# Fitting an antibody to the ParE surface

The surface in question is a helical stretch and neighbouring loops of ParE, a plasmid stabilization system protein from Parapedobacter. It is rich in lysine and arginine, with a few aromatic and acidic side chains among them, and an antibody Fv covers it.

The target sequence: MSLEIHYTPKAKKSLQFLHAFITEKFGKRPADKFIREAEKTILLLKEQPYLFKKSELGEHIRLGLISRYTSFLYEVTNTRIILHFFWDNRQEPFYD

The starting antibody: VH: EVQLVESGGGLVQPKGSLKLSCAASGFTFSDFPMNWVRQAPGKGLEWVARIYPKYESYVTYYADSVKDRFTISRDDSQSMLYLQMNNLKTEDTAMYYCVRDYDTYWGQGTSVTVSS VL: DIQMTQSPASLSASVGETVTITCRASGNIDLDLAWFQQKQGKSPQLLVYNANSLADGVPSRFSGSGSGTQYSLKINSLQPEDFGSYYCQHDDEERWTFGGGTKLEIK

The predicted pose of the binder on its target:
């Protein structure tokens, strides 16, 4: 029924980095909440693989949202959901 | 390290006005949502207001009990949080705490007494 | 708006006892719950966040549990420093809602 979830090495590394980044910048409470929301979103994605729209970044790439600040790239194959990369958009440069 | 120091409390008559300040240090103030929480003598905690950072367009939220009378604001360049309190009532008597979002940091509070 | 009903309002216990404080939300809050301790004359301190995560420096005798609308704070083997007031909090992005509080007193 549900497709198999697969994390690429880049997805695993970016998830770990993002948890560390949020912890350092904002604290453990929002970092741990991010992990919980990510897990919830991925479970939902197993049941609804096409929940999120296609991305401009690649032919088969979809842009998933975990929260208003955090996103990920994934693709759907016949057998798997492949998670590629996670990031947080609060890393934007400062403006004067 | 992280410090939140409230000031501006005092004794005020009903229908009067008072402006509370909170000086923040030890963290990047402009990154964090900020709150006011109050506690009437011998009573529990009551959330009053929240203001989000610039990346959320400084959006604000208020408890129904203070809406249209209180205004939360911030000055990110000076790391200051404010609460402008107008048309004060006796039930606004409380210790007012400055509270940083996402974590455990509360100021020591500033006392407001509204008495006729 | 979500309302938080905390019980009991007061509790007497002896050092070494185990106590449980409960908090009920008027609707599903999906683990967005924190617990705070307030000692007399002091500012509140965070104990538990995300329903079951222990804040830094909090002794392991404290634990949080629950889901949906029902949440609990358990304090094993009470110590003299554990007496004071306890508050649950719905940690929503727009507004916070606190429970009415529980005063934990030495028996």
């Amino acid at each position: 029924m549900s497709l198999e979830i697969h994390y690429t090495p880049k997805a695993k590394k970016s998830l770990q980095f993002l948890h560390a980044f949020i912890t350092e910048k904002f604290g453990k409470r929002p970092a741990d909440k991010f992990i919980r929301e990510a897990e919830k979103t991925i479970l939902l994605l197993k049941e609804q693989p096409y929940l999120f729209k296609k991305s401009e970044l690649g032919e088969h790439i979809r842009l998933g949202l975990i929260s208003r600040y955090t996103s990920f790239l994934y693709e759907v194959t016949n057998t798997r959901i492949i998670l590629h990369f996670f990031w947080d958009n609060r890393q934007e440069p400062f403006y004067d | 390290e992280v410090q939140l120091v409230e000031s501006g409390g005092g004794l005020v008559q009903p229908k009067g006005s008072l402006k509370l300040s909170c000086a923040a240090s030890g963290f990047t103030f402009s990154d964090f949502p900020m709150n006011w929480v109050r506690q009437a003598p011998g009573k529990g905690l009551e959330w009053v207001a929240r203001i989000y950072p610039k990346y959320e367009s400084y959006v604000t939220y208020y408890a129904d009990s203070v809406k249209d009378r209180f205004t939360i604001s911030r000055d990110d360049s000076q790391s200051m949080l404010y609460l402008q309190m107008n048309n004060l009532k006796t039930e606004d008597t409380a210790m007012y705490y400055c509270v940083r979002d996402y974590d455990t940091y509360w100021g020591q509070g500033t006392s407001v007494t509204v008495s006729s | 708006d979500i309302q938080m009903t905390q019980s009991p309002a007061s509790l007497s216990a002896s050092v070494g006892e185990t106590v449980t404080i409960t908090c009920r939300a008027s609707g599903n809050i999906d683990l967005d719950l924190a617990w705070f301790q307030q000692k007399q004359g002091k500012s509140p301190q965070l104990l538990v966040y995300n329903a079951n995560s222990l804040a830094d420096g909090v002794p392991s005798r404290f634990s949080g549990s629950g889901s949906g609308t029902q949440y609990s704070l358990k304090i094993n083997s009470l110590q003299p420093e554990d007496f004071g007031s306890y508050y649950c909090q719905h940690d929503d992005e727009e507004r916070w809602t606190f429970g009415g509080g529980t005063k934990l007193e030495i028996k």

Every structure and outcome here is a computed prediction, untested by experiment. Residues are numbered sequentially along each chain, and the antibody's are marked heavy or light.

## Trial 1

Heavy F32 rests against target F26, and light L31 against target R36. Is binding tighter or looser after heavy F32->L and light L31->D?

Tighter, by prediction, and both mutations carry forward. The leucine keeps the contact with target F26, while the aspartate forms a salt bridge with R36. Either could account for the gain.

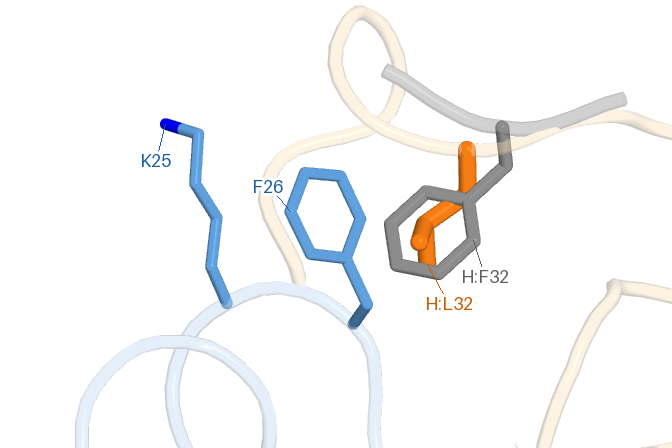
Heavy F32->L beside target K25 and F26, with the old side chain gray, the new one orange and the target's residues blue. Here and below, any dashes link polar atoms that lie close in one sampled model; the text counts only contacts that most of the models share.

## Trial 2

This trial combines heavy Y55->F and E56->D with light D31->L and Y49->W. Heavy Y55 touches target F26, Y69 and R90, and heavy E56 engages R68 and Y69. Light D31 pairs with target R36, and light Y49 lies against K28, R29 and D32. Does the variant bind more tightly than the best design so far?

Yes, it is predicted to, and all four mutations stay. Heavy F55 trades target F26 for N89, and heavy D56 keeps its predecessor's partners. The light mutations give up a salt bridge to target R36 and a hydrogen bond to target D32 while still making close contact, so neither bond seems essential.

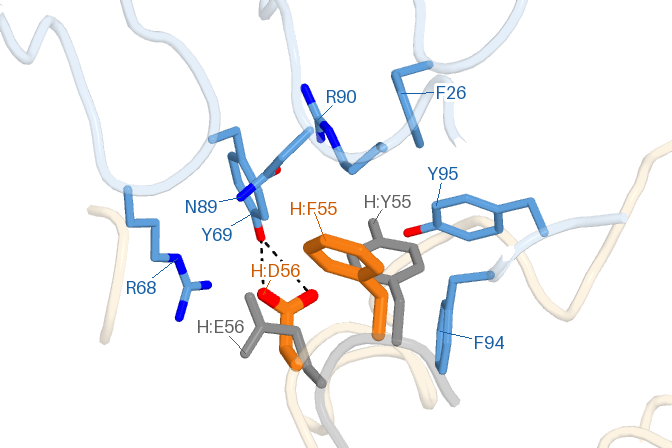
Heavy Y55->F and E56->D with target F26, R68, Y69, N89 and R90.

## Trial 3

Heavy Y52 grazes target R68 and Y69, and heavy F55 lies against Y69, N89 and R90. Light L31 meets target R36, and light W49 covers K28, R29 and D32. Do heavy Y52->E and F55->P, with light L31->D and W49->Y, make a better binder?

No, a far worse one in the prediction. The light chain regains both polar bonds, but the proline has no lasting hold on the target. Losing the heavy chain's aromatic rings is a likely cause.

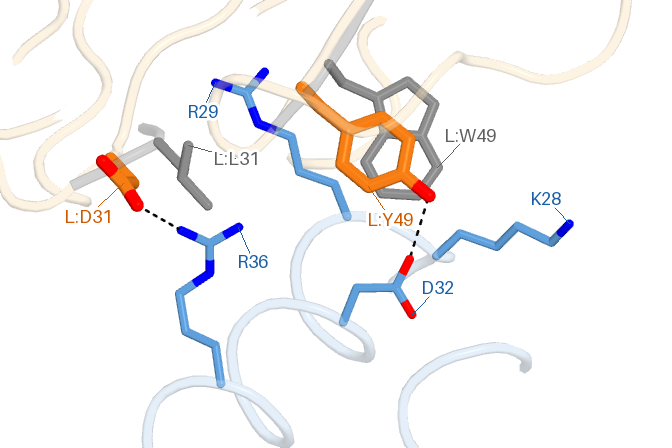
Light W49->Y and L31->D with target K28, R29, D32 and R36.

## Trial 4

Heavy D31 forms a salt bridge with target K25, light D91 forms one with R29, and heavy Y52 skims R68 and Y69. Would a variant with heavy D31->S, heavy Y52->H and light D91->Y lose grip?

Yes, its predicted grip loosens. Light Y91 and heavy Y102 settle against target R29, which finds a new charge partner in heavy D101. The bridge to target K25 goes unreplaced, which may be the cost, though heavy H52 also loses touch.

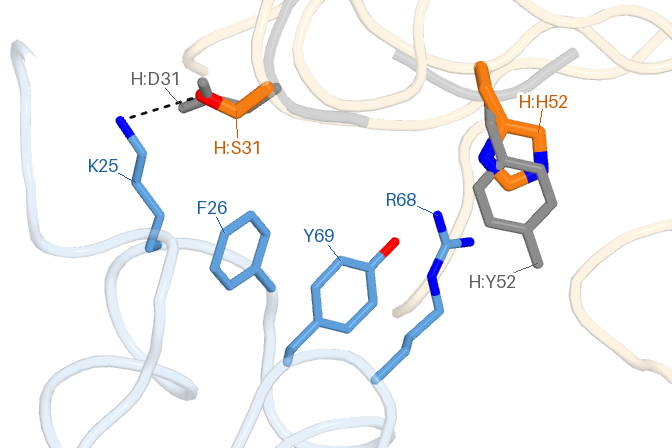
Heavy D31->S and Y52->H with target K25, F26, R68 and Y69.

## Trial 5

Light D91->Y returns, again removing a bridge to target R29. With it come heavy Y52->W, at the fringe of target R68 and Y69, and light W49->H, replacing the ring over target K28, R29 and D32. Does binding survive intact?

Yes, and it is predicted to improve, making this the best design so far. Light H49, light Y91 and heavy Y102 surround target R29, and heavy D101 pairs with it. Arginine's flat, charged tip suits such aromatic and acidic company, which may outweigh the nearby positive charge of heavy R50 and light D56's lost bridge to target K28. Heavy W52 still makes only glancing contact.

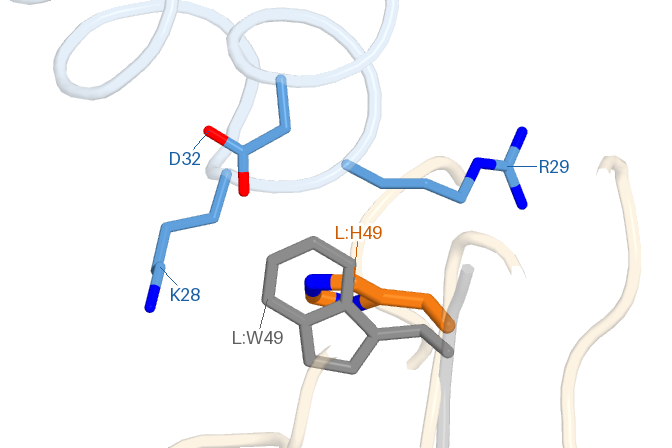
Light W49->H with target K28, R29 and D32.

## Trial 6

Heavy D101 pairs with target R29, light L31 leans on R36, and light N50 hydrogen-bonds to R36 and the R29 backbone. Tighter or looser after heavy D101->E with light L31->V and N50->F?

Much looser, as modelled. The glutamate loses the salt bridge and the valine hardly reaches target R36. The phenylalanine touches target R29, D32 and K33, but its ring cannot replace the hydrogen bonds. The lost polar contacts probably matter.

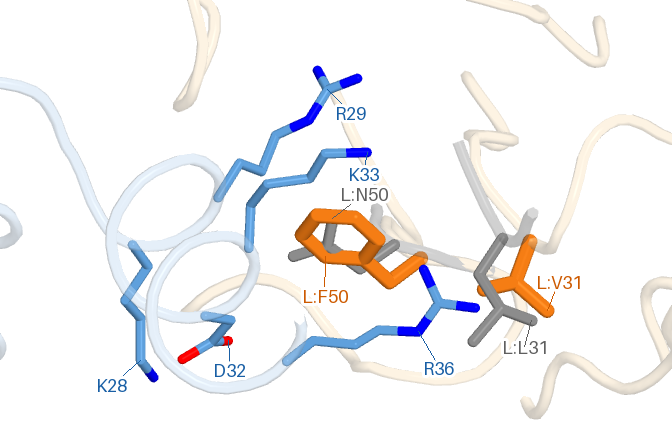
Light N50->F and L31->V with target R29, D32, K33 and R36.

## Trial 7

Heavy D56 holds target R68 and Y69, heavy Y102 sits on F26, R29 and P30, and light L31 touches R36. With heavy D56->N, heavy Y102->E and light L31->M, does the antibody bind more tightly than the best design so far?

No, predicted binding is far weaker. No reliable bound arrangement emerges, so the new contacts are unknown. Removing a charge pair and a well-packed ring together may be too much.

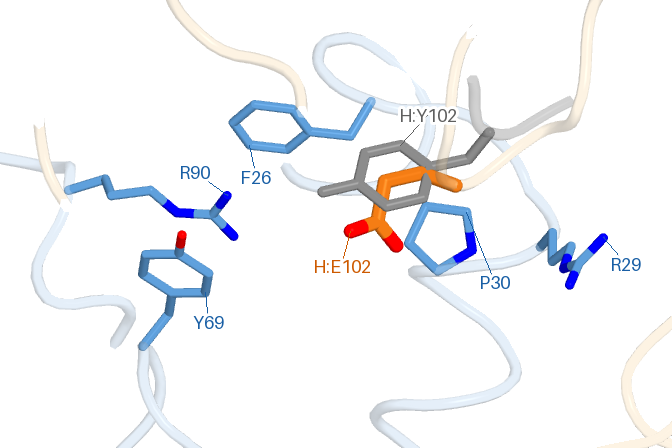
Heavy Y102->E with target F26, R29 and P30.

## Trial 8

Heavy D56 bridges to target R68 and hydrogen-bonds to Y69, while light D56 has no regular partner. Do heavy D56->E and light D56->P improve the binder?

No, it is predicted to be worse. The glutamate keeps the same partners, although heavy F55 slips off target N89. The longer acid may shift its loop, or the proline may strain the light chain.

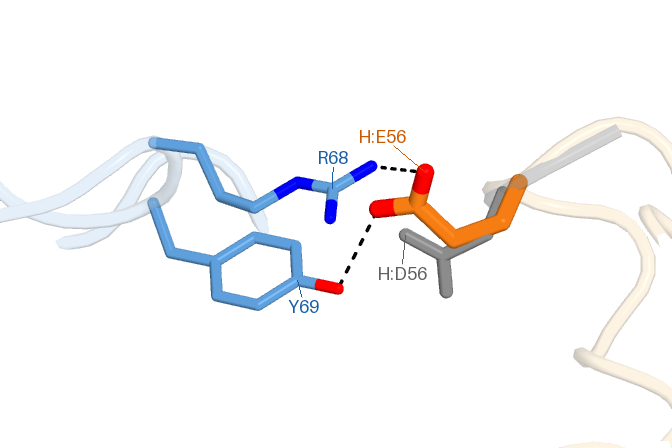
Heavy D56->E with target R68 and Y69.

## Trial 9

The mutations are heavy F55->I, Y102->W and D103->I, plus light D30->E. Heavy F55 covers target Y69, N89 and R90, and heavy Y102 covers F26, R29 and P30. Heavy D103 hydrogen-bonds to the target backbone at K28 and R29, and light D30 pairs with K40. Would this variant lose grip?

Yes, its computed grip loosens greatly. Light E30 preserves its contacts, but heavy I55 keeps only target R90, and heavy W102 and I103 both let go of R29. The missing backbone bonds and reduced packing are plausible causes.

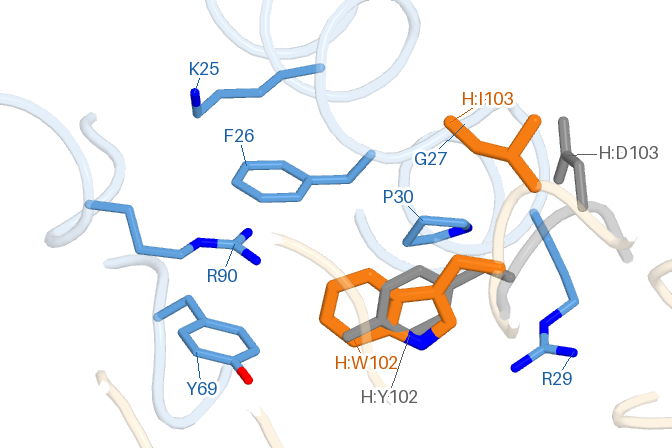
Heavy Y102->W and D103->I with target F26, G27, R29, P30 and Y69.

## Trial 10

Heavy R50 sits near the like-charged target R29, heavy W52 brushes R68 and Y69, and heavy Y102 spans F26, R29 and P30. Does binding come through heavy R50->D, W52->F and Y102->R intact?

No, it weakens in the prediction. One repulsion disappears, but heavy R102 brings positive charge near target R29 and R68 and loses F26. That seems a poor exchange on so basic a surface.

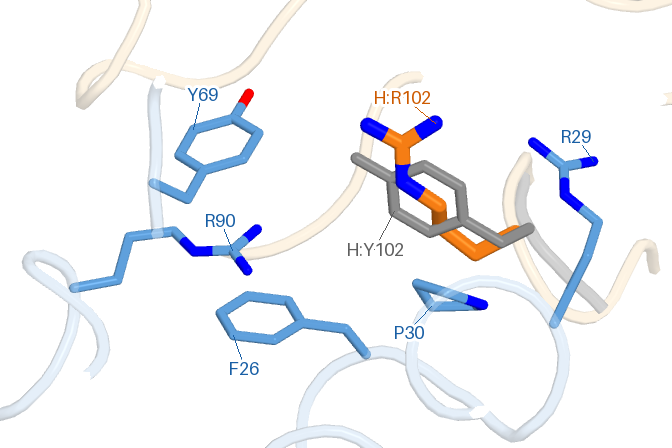
Heavy Y102->R with target F26, R29 and P30.

## Trial 11

Heavy D31 pairs with target K25, heavy R50 lies near R29, and light D56 has no steady partner. Is binding tighter or looser with heavy D31->G, heavy R50->P and light D56->N?

Looser, by computation. The glycine only grazes target F26, and the other two make no lasting contact. The lost bridge to target K25 is again a suspect, though glycine and proline can also alter backbone shape.

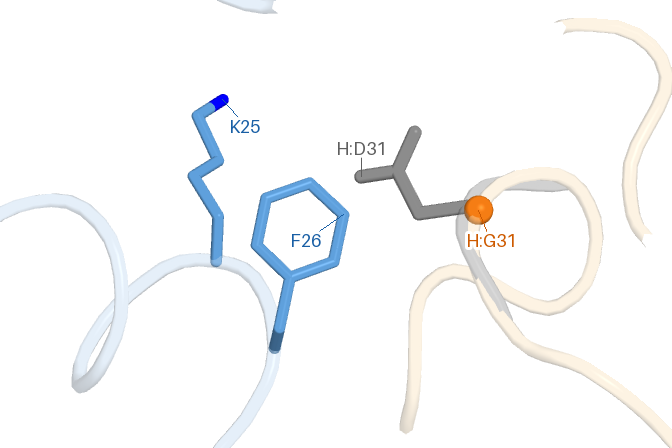
Heavy D31->G with target K25 and F26.

## Trial 12

Heavy L32 touches target F26, heavy D56 holds R68 and Y69, heavy D103 binds the backbone of K28 and R29, and light H49 rests on R29. Do heavy L32->F, D56->I and D103->Q, with light H49->Y, give tighter binding than the best design so far?

No, binding is expected to be far weaker, and the antibody cannot be placed with confidence. Two mutations restore starting residues, so suspicion falls more on the loss of the two aspartates.

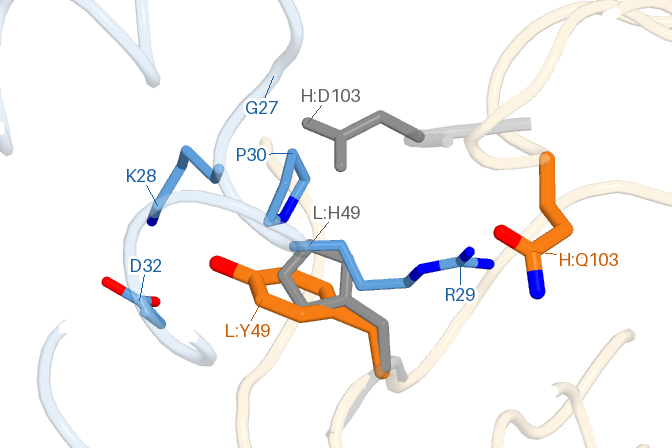
Heavy D103->Q and light H49->Y, laid onto the earlier design's pose, with target G27, K28, R29 and D32.

## Trial 13

Light D32 forms salt bridges with target K33 and R36, while light S53 scarcely reaches the target's own D32. Do light D32->S and S53->Y make a better binder?

No, the prediction is for a much worse one. Light Y53 and H49 gain contact with target D32, but both bridges vanish and heavy Y102 no longer presses against R29. The added packing apparently cannot replace those interactions.

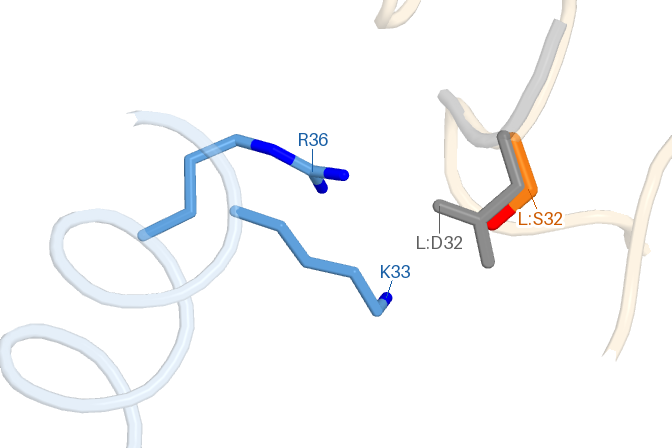
Light D32->S with target K33 and R36.

## Trial 14

Light D30 pairs with target K40, light N50 bonds to R29 and R36, and light Y91 flanks R29. If light D30->Q, N50->G and Y91->V were made, would the grip slacken?

Yes, and by a lot, according to the prediction. The glutamine holds target K40 without a salt bridge, and the two smaller residues make only faint contact. Heavy D101 and Y102 also lose their bonds to target R29, suggesting that its pocket comes apart.

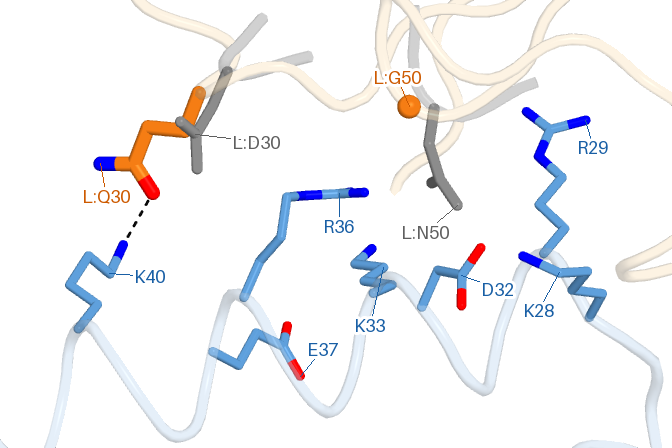
Light D30->Q and N50->G with target R29, R36, E37 and K40.

## Trial 15

Heavy D31 pairs with target K25, and light D56 has no stable contact. Does binding survive lengthening both, through heavy D31->E and light D56->E?

Not intact, as predicted binding weakens. The charges and contacts are unchanged, so they do not explain the result.

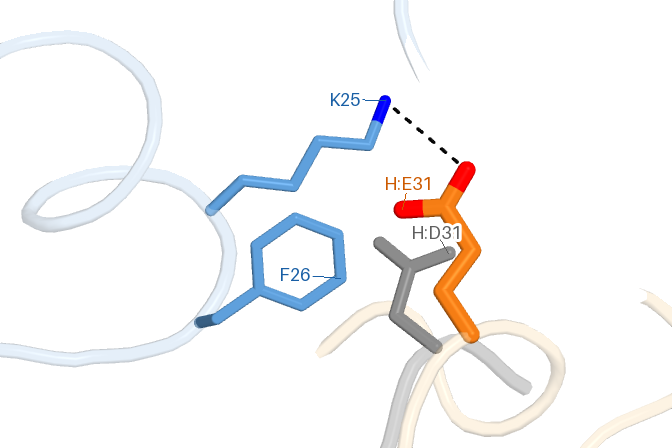
Heavy D31->E with target K25 and F26.

## Trial 16

Heavy R50 neighbours target R29, heavy Y102 lies across F26, R29 and P30, and light D30 bridges to K40. Tighter or looser after heavy R50->Y, heavy Y102->D and light D30->Q?

Far looser, as computed. Heavy D102 merely skims the patch the ring covered, heavy D103 leaves target G27 and K28 to pair with R29, and light Q30 swaps a salt bridge for a hydrogen bond. Even on this basic surface, an acid seems a poor substitute for the tyrosine.

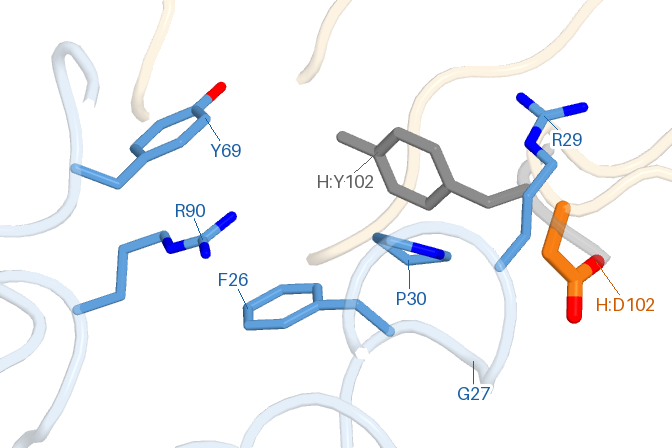
Heavy Y102->D with target F26, G27, R29 and P30.

## The resulting design

The overall best comes from trial 5 and is predicted to bind far better than the start, with a confidently modelled interface. It carries heavy F32->L, Y52->W, Y55->F and E56->D, plus light Y49->H and D91->Y.

Its sequence: VH: EVQLVESGGGLVQPKGSLKLSCAASGFTFSDLPMNWVRQAPGKGLEWVARIWPKFDSYVTYYADSVKDRFTISRDDSQSMLYLQMNNLKTEDTAMYYCVRDYDTYWGQGTSVTVSS VL: DIQMTQSPASLSASVGETVTITCRASGNIDLDLAWFQQKQGKSPQLLVHNANSLADGVPSRFSGSGSGTQYSLKINSLQPEDFGSYYCQHYDEERWTFGGGTKLEIK

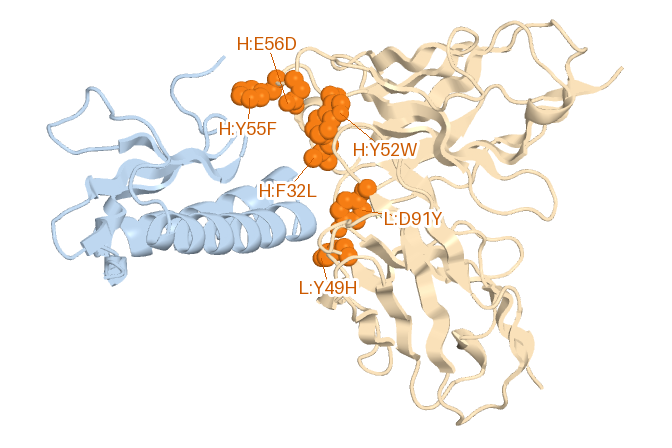
The whole final complex, with the target pale blue, the binder pale orange and side chains that differ from the start as orange spheres.

## What ParE wants from a binder

The mutations always came in groups, so preferences at single positions are inferences. The predictions favor enclosing target R29 with rings at heavy 102, light 49 and light 91, and an aspartate at heavy 101. Heavy D103 and light N50 add hydrogen bonds to the nearby target backbone.

Around that centre, they favor aspartates facing positive charges: heavy 31 for target K25, heavy 56 for R68, light 30 for K40, and light 32 for K33 and R36. Packing comes from leucine at heavy 32 on target F26, and phenylalanine at heavy 55 on Y69, N89 and R90.

They argue against neutralizing those aspartates, assuming glutamate will serve equally well, or replacing heavy Y102. Nor is every apparent flaw an easy gain: each variant that removes the like charge of heavy R50, always alongside other mutations, is predicted to bind less well.